Our target is a bacterial CMP/dCMP-type deaminase domain-containing protein: MQLNKHMALAKRASYKSKSKWKIGAAIIKKNKLLASAHNINKTHPKFGSGDYHMLHAEGHAIWKAIRAGHDISGATMYVYRENQNLAKPCPCCMALIREHGIKEVIYTKG

We start from this 78-residue minibinder: NEEEEVGELMAKIMRLLMEMYRNPNMGLEEVLDKAVELYKKSGDREVYEVFEMAYNFGMEELVEKVKKEYERRVKELQ

This is the structural model for those sequences.
């Protein structure tokens, strides 16, 4: 199955991930890439957070876009997981996506 | 459901941290209120998960400040 050109940008971002599960996200508005990011599986002793801490590509992409001064309201987010595995955003990332007014999230279905 | 409510609080805290990073004179009281609300709902774990996310996004100094104030408030509840 051929990937949509925008999903391919999320795929490209995922290759930068050093995590066991490689995930990439791309934020697109008016056919322009506003930001892309990959997941980071890193914990810090200061937080004592343990087994469940993965830096989600979605939140990372949103932060990058905001840092760059983009208005991401009304954008579409593409989320790609390695080998087109299921990449449905977790509840925190879905809420963050909604908080920033992203209108649509398209993710690999597995 | 309760998982979605926890996710919403986590996302709100993250959004507030992002705003504070860009506008340092804003939002400290609100982010602390939301962090304590999350603590009361689900404990420390989810709060520290959000702090760790923001820390790893590059907001290290801000997170250190907010975490210190959060911990002071939680200690007063105990």
């Amino acid at each position: 199955m051929q990937l949509n050109k925008h999903m391919a940008l999320a795929k490209r971002a995922s290759y930068k991930s050093k995590s066991k599960w490689k995930i990439g996200a791309a934020i697109i508005k008016k056919n322009k890439l506003l930001a892309s990011a990959h997941n980071i599986n890193k914990t810090h002793p200061k937080f004592g957070s343990g087994d469940y801490h993965m830096l989600h590509a979605e939140g990372h992409a949103i932060w990058k876009a905001i840092r760059a001064g983009h208005d991401i309201s009304g954008a579409t987010m593409y989320v790609y997981r390695e080998n087109q595995n299921l990449a449905k955003p977790c509840p925190c990332c879905m809420a963050l996506i909604r908080e920033h007014g992203i209108k649509e999230v398209i993710y690999t279905k597995g | 459901n309760e998982e979605e409510e926890v996710g919403e609080l986590m996302a709100k805290i993250m959004r507030l941290l992002m705003e504070m990073y860009r506008n340092p004179n804003m939002g400290l009281e609100e982010v602390l209120d939301k962090a304590v609300e999350l603590y009361k709902k689900s404990g420390d774990r989810e709060v520290y998960e959000v702090f760790e996310m923001a820390y790893n996004f590059g907001m290290e100094e801000l997170v250190e400040k907010v975490k210190k104030e959060y911990e002071r408030r939680v200690k007063e509840l105990q």

Let's look at the site. On one side, the target's helices present Trp63, Ile66 and Leu96, with charged Arg98 and Glu99 nearby, mostly to the binder's first helix. On the other, a target loop carrying His44, Lys46 and Phe47 meets the binder's third and fourth helices.

Structures and outcomes here are computed, not measured, so a change in binding reflects how a model judges the predicted interface. Each candidate is built from, and compared with, the best design so far, which we call the parent.

## Candidate 1

We begin with M18F+Y55K+F57L. The binder's Met18 rests on target Trp63, its Tyr55 on target His44 and Phe47, and its Phe57 on target Gly59, His60 and Trp63.

This candidate ranks far worse. The model cannot place it reliably, so we have no new contacts to read. Disturbing both sides of the site may be too much, but we cannot single out a mutation.

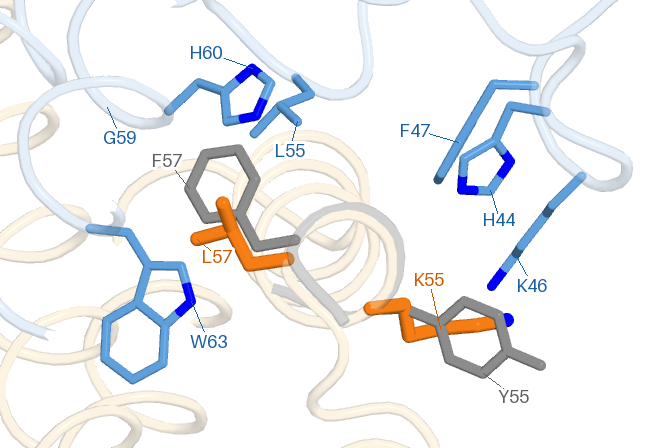
F57L and Y55K near target His44, Phe47 and Trp63, with old side chains gray, new ones orange and target residues blue. Only one of the repeated predictions is pictured each time, with dashes for its possible hydrogen bonds; some don't hold up in repeat predictions, and the text doesn't count them.

## Candidate 2

Next is R22L, in the first helix, where the arginine leans on target Ile66.

It ranks better and becomes the parent. The leucine lies against target Trp63, while elsewhere binder Asn56 loses its hydrogen bond to target His44. A compact hydrophobic side chain probably suits the indole ring better than a long, charged one.

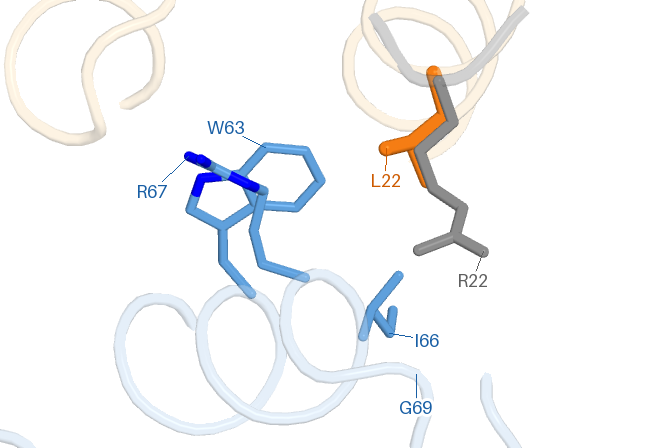
R22L beside target Trp63, Ile66 and Arg67.

## Candidate 3

Now take R15L+M59P. Binder Arg15 forms a salt bridge with target Glu99, hydrogen-bonds to that residue's backbone and touches target His100. Met59, in a binder loop, contacts target Trp63.

The pair comes out far behind in the prediction, and no dependable arrangement emerges. Leucine cannot replace arginine's polar bonds, and proline may distort the loop; either could be responsible.

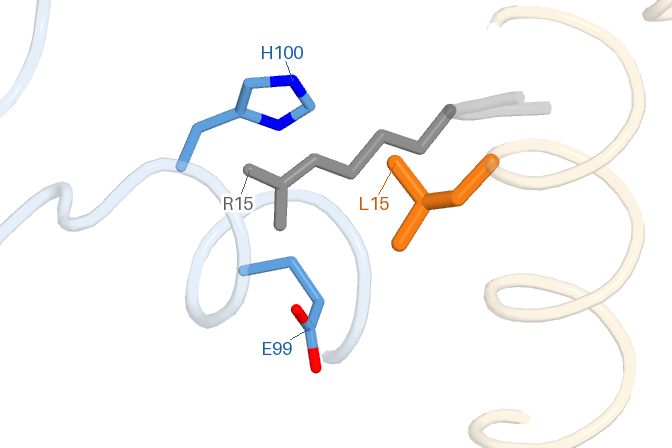
R15L opposite target Glu99 and His100.

## Candidate 4

With E3F+L22R+N56E, we change a glutamate that grazes target Pro91, the leucine on target Trp63, and an asparagine against target Lys42.

By the model, this design is much less likely to bind. Binder Phe3 remains peripheral, Arg22 touches target Trp63 and Ile66, and the new glutamate meets target Lys42 and Leu55. Undoing R22L plausibly costs something, but the contacts don't explain so large a drop.

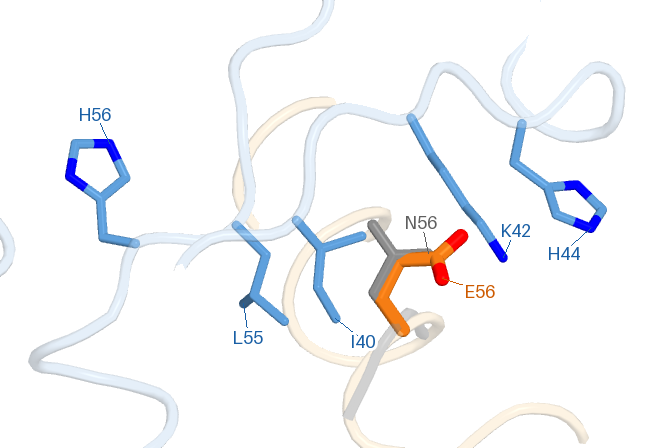
N56E among target Lys42, His44 and Leu55.

## Candidate 5

Consider E8D+Y21L+E49W. Binder Glu8 only brushes target Ala95 and Arg98, binder Tyr21 sits on target Trp63, and binder Glu49 just reaches target Tyr52.

The combination underperforms badly in silico, leaving its placement uncertain. The bulky tryptophan may be hard to accommodate, though that is a guess, and the other mutations could matter as much.

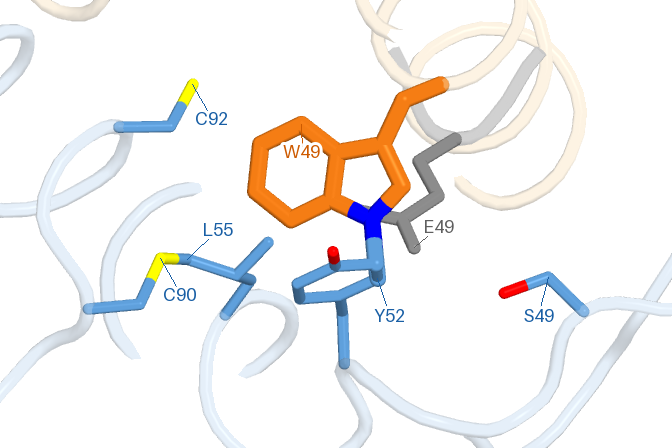
E49W near target Tyr52, Leu55 and Cys92.

## Candidate 6

N56V replaces the third-helix asparagine that lies against target Lys42.

The ranking is essentially unchanged, and we keep the parent. Valine retains that contact and adds target Ile40 and Leu55. The position seems to tolerate a small hydrophobic group, but notice that touching more of the target need not improve the prediction.

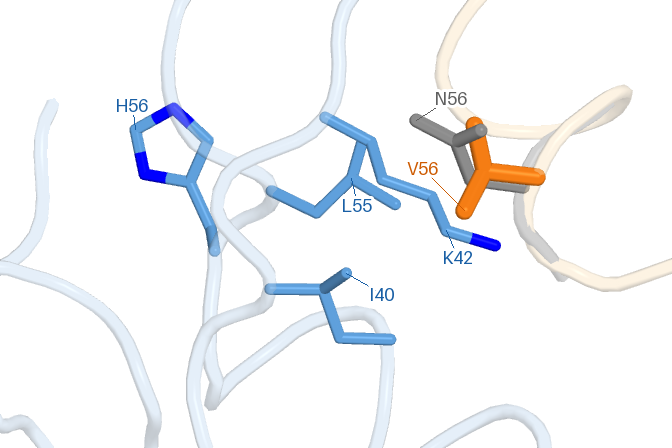
N56V with target Ile40, Lys42 and Leu55.

## Candidate 7

Here we have A11V+Y55H. Binder Ala11 nestles against target Ala95 and Leu96, while binder Tyr55 hydrogen-bonds to target His44 and lies along target Phe47.

This one ranks far below the parent, with no trustworthy model of the complex. Branched valine may crowd a close approach between helices, and histidine may cover the target loop less well than tyrosine.

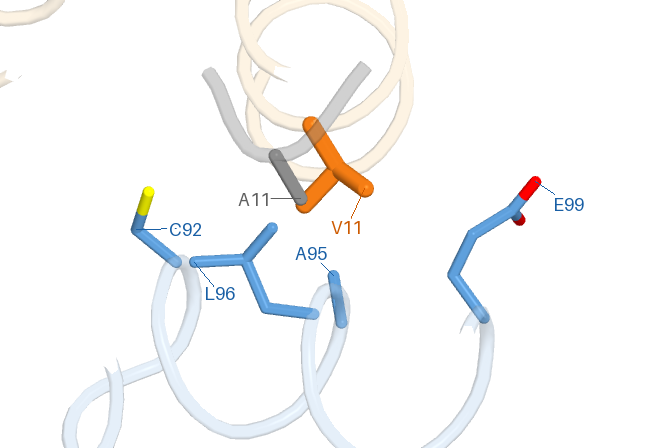
A11V facing target Cys92, Ala95 and Leu96.

## Candidate 8

M14W+F57R alters a methionine on target Leu96 and the phenylalanine against target Gly59, His60 and Trp63.

The prediction puts it far behind. Yet the tryptophan reaches target Trp63 as well as Leu96, and the arginine hydrogen-bonds to target His60, although it leaves target Gly59. Perhaps partly burying a charge, or fitting a larger ring, costs more than these contacts return.

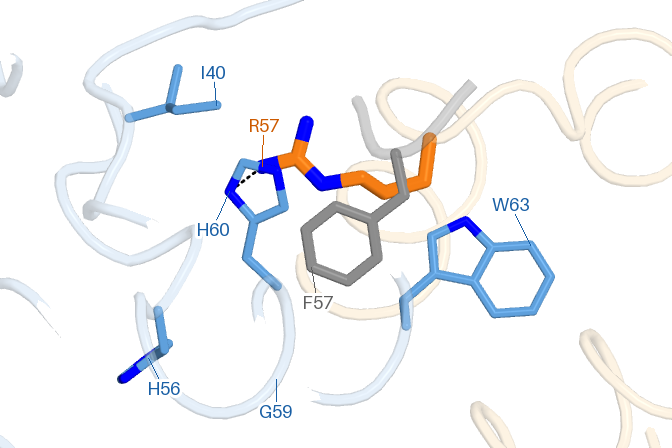
F57R beside target Gly59, His60 and Trp63.

## Candidate 9

We return to the binder's loop with M59L, where methionine touches target Trp63.

The candidate ranks worse. Leucine still meets that ring; elsewhere, binder Glu52 gains contact with target His44, and binder Tyr48 comes off target Phe47. Methionine's flexible, unbranched chain may simply fit here more easily.

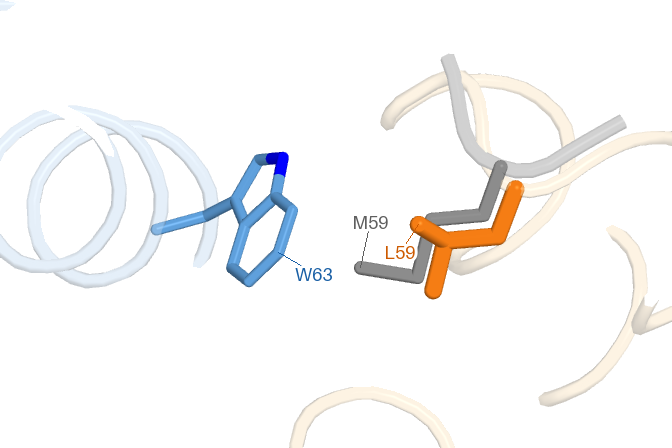
M59L next to target Trp63.

## Candidate 10

Now comes Y21E+E49Q+V63T. The tyrosine rests on target Trp63, the glutamate skims target Tyr52, and the valine, in the fourth helix, contacts target Phe47.

This design outperforms the parent in silico, and we carry all three mutations forward. Binder Gln49 now settles against target Tyr52, while binder Glu21 and Thr63 keep their predecessors' partners. Losing the charge at position 49 may allow a closer approach, but its contribution isn't isolated.

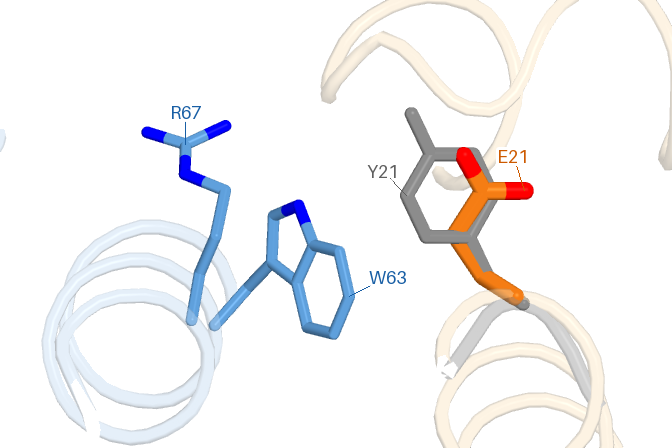
Y21E alongside target Trp63 and Arg67.

## Candidate 11

In A11V+M53T, the alanine starts out against target Ala95 and Leu96, and the methionine against target Leu55 and His56.

The model finds this pair less likely to bind. Valine trades target Ala95 for Cys92, and threonine no longer reaches target His56. Binder Met10 and Met14 also change partners, leaving target Cys92 and Leu96. That suggests extra bulk at position 11 nudges the first helix, though shortening residue 53 could also hurt.

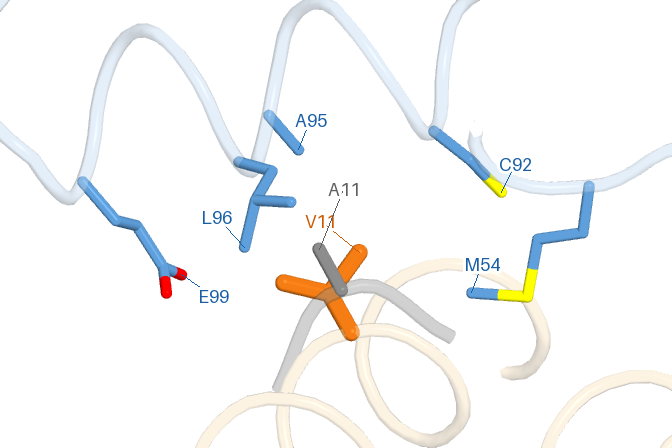
A11V amid target Met54, Cys92, Ala95 and Leu96.

## Candidate 12

Next, M18F+E60K. Binder Met18 touches target Trp63, whereas binder Glu60 has no consistent partner on the target.

The candidate comes out ahead in the prediction and takes over as parent. Binder Phe18 spans target Trp63, Ile66, Leu96 and His100, and binder Lys60 makes no lasting contact. Across the site, binder Tyr55 gains a hydrogen bond to target Lys46.

The likeliest explanation is that the ring fills a hydrophobic space between target helices, although we can't exclude an effect of the charge reversal. Candidate 1 also contained M18F, a reminder that a combination says little about each member.

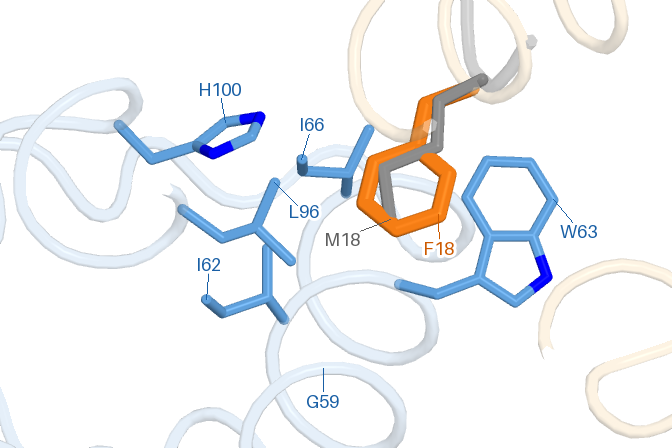
M18F among target Trp63, Ile66, Leu96 and His100.

## Candidate 13

What about G7R+F18L+F51I? Binder Gly7 lightly touches target Pro91, Cys92 and Ala95, binder Phe18 spans the patch we just saw, and binder Phe51 meets target Phe47.

It ranks far worse. The binder shifts: its Arg7 presses on target Pro91 and Cys92, its Leu18 keeps only target Trp63, and its Ile51 loses steady contact. The salt bridge from binder Glu8 to target Arg98 goes too. Smaller side chains may leave gaps where the rings were, and arginine may push the helix aside.

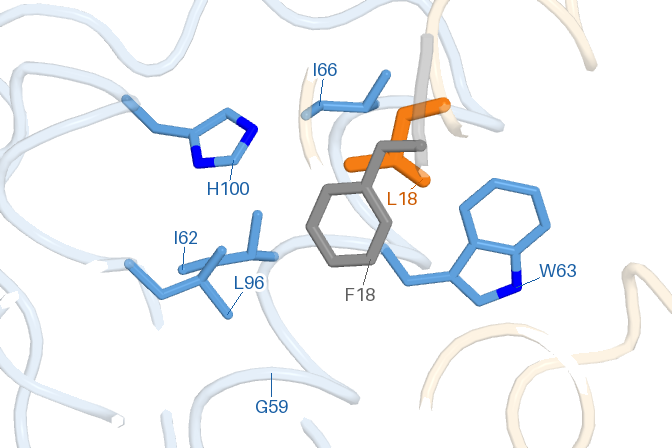
F18L with target Trp63, Ile66, Leu96 and His100.

## Candidate 14

We turn to E52L+F57L. Binder Glu52 contacts target Thr43, His44, Phe47 and His53, hydrogen-bonding to the His44 backbone. Binder Phe57 covers target Gly59, His60 and Trp63.

The prediction is about level, so the parent stays. Binder Leu52 touches target Thr43, Phe47 and Tyr52, and binder Leu57 holds on to target His60 and Trp63. Hydrogen bonds from binder Tyr55 and Asn56 to the target loop disappear, a loss that hydrophobic contact may offset.

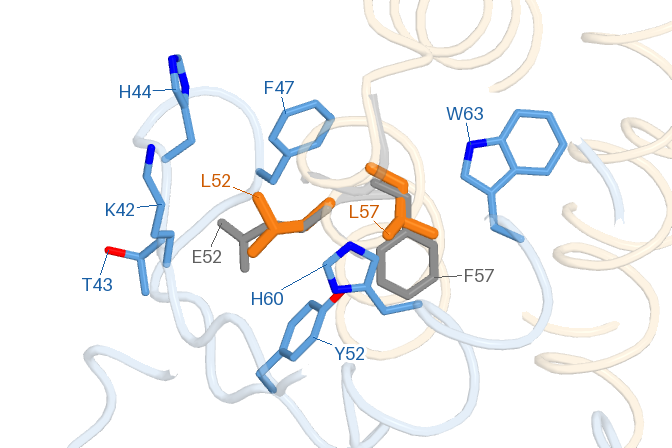
E52L and F57L near target Thr43, Phe47, His60 and Trp63.

## Candidate 15

Here is E52L alone, removing the same glutamate and its bond to the backbone of target His44.

It ranks about the same as the parent and isn't kept. Leucine lies on target Thr43 and Phe47, the same neighboring hydrogen bonds vanish, and binder Glu64 gains packing against target Lys46. Those bonds appear dispensable here. Comparison with candidate 14 also suggests that F57L costs little in this setting.

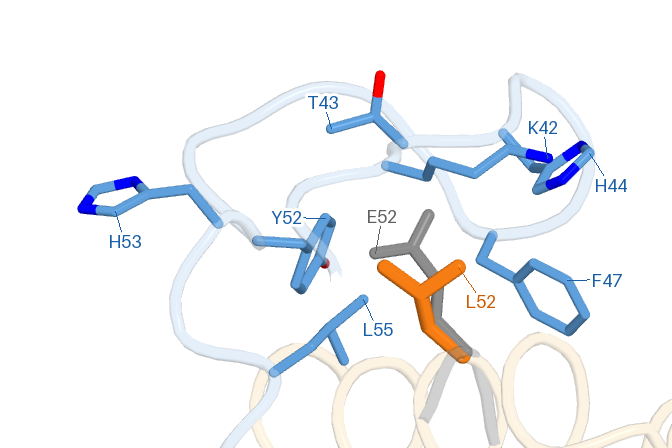
E52L beside target Thr43, His44 and Phe47.

## Candidate 16

Now consider F18H+E52R+Y55F. Binder Phe18 bridges the target's helices, binder Glu52 lies along its loop, and binder Tyr55 contacts target His44 and Phe47 while hydrogen-bonding to target Lys46.

In silico, it underperforms by a wide margin. The histidine retains only target Trp63, the arginine only target Phe47, and the new phenylalanine, lacking a hydroxyl, loses target Lys46. Reduced coverage at position 18 echoes candidate 13, but a positive charge near the loop's lysines may also contribute.

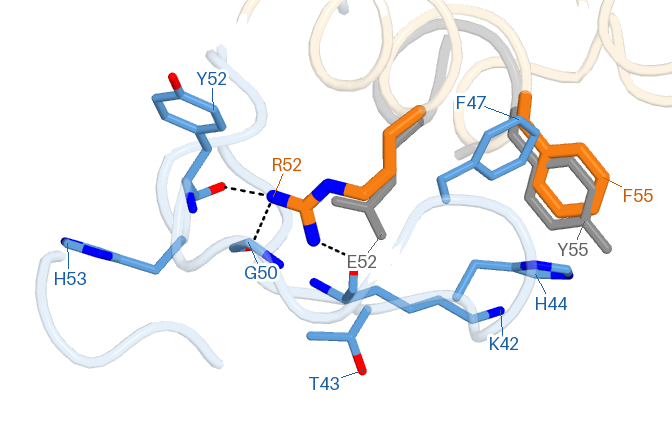
E52R and Y55F by target Thr43, His44 and Phe47.

## What this target wants

The best design overall is candidate 12, carrying M18F+Y21E+R22L+E49Q+E60K+V63T. It ranks far better than the start, and its interface is confidently predicted.

Here is its sequence: NEEEEVGELMAKIMRLLFEMELNPNMGLEEVLDKAVELYKKSGDREVYQVFEMAYNFGMKELTEKVKKEYERRVKELQ

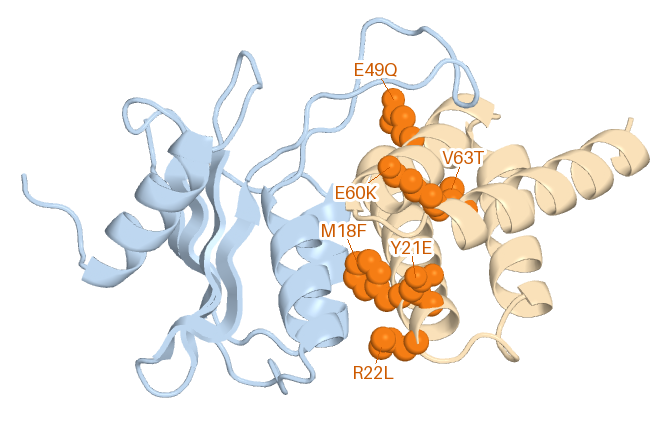
The whole final complex, with the target pale blue, the binder pale orange and side chains that differ from the start as orange spheres.

The predictions favor hydrophobic cover around target Trp63: leucine at binder position 22, methionine at 59, phenylalanine or leucine at 57, and probably phenylalanine at 18, reaching across to target Leu96. Along the first helix, they favor keeping binder positions 7 and 11 small, and the best model has binder Glu8 paired with target Arg98, and binder Lys12 and Arg15 with target Glu99.

Around target Phe47, the favored designs keep the binder's aromatic Tyr48, Phe51 and Tyr55, and the best sets a neutral Gln49 against target Tyr52. Binder positions 52 and 56 are more forgiving, accepting leucine and valine respectively.

As for what to avoid, single mutations argue against arginine at binder position 22 and leucine at 59. More tentatively, since the evidence comes from combinations, the predictions disfavor shrinking residue 18, removing Arg15, replacing Tyr55, adding bulk at 7, 11 or 14, and putting a positive charge at 52 or 57.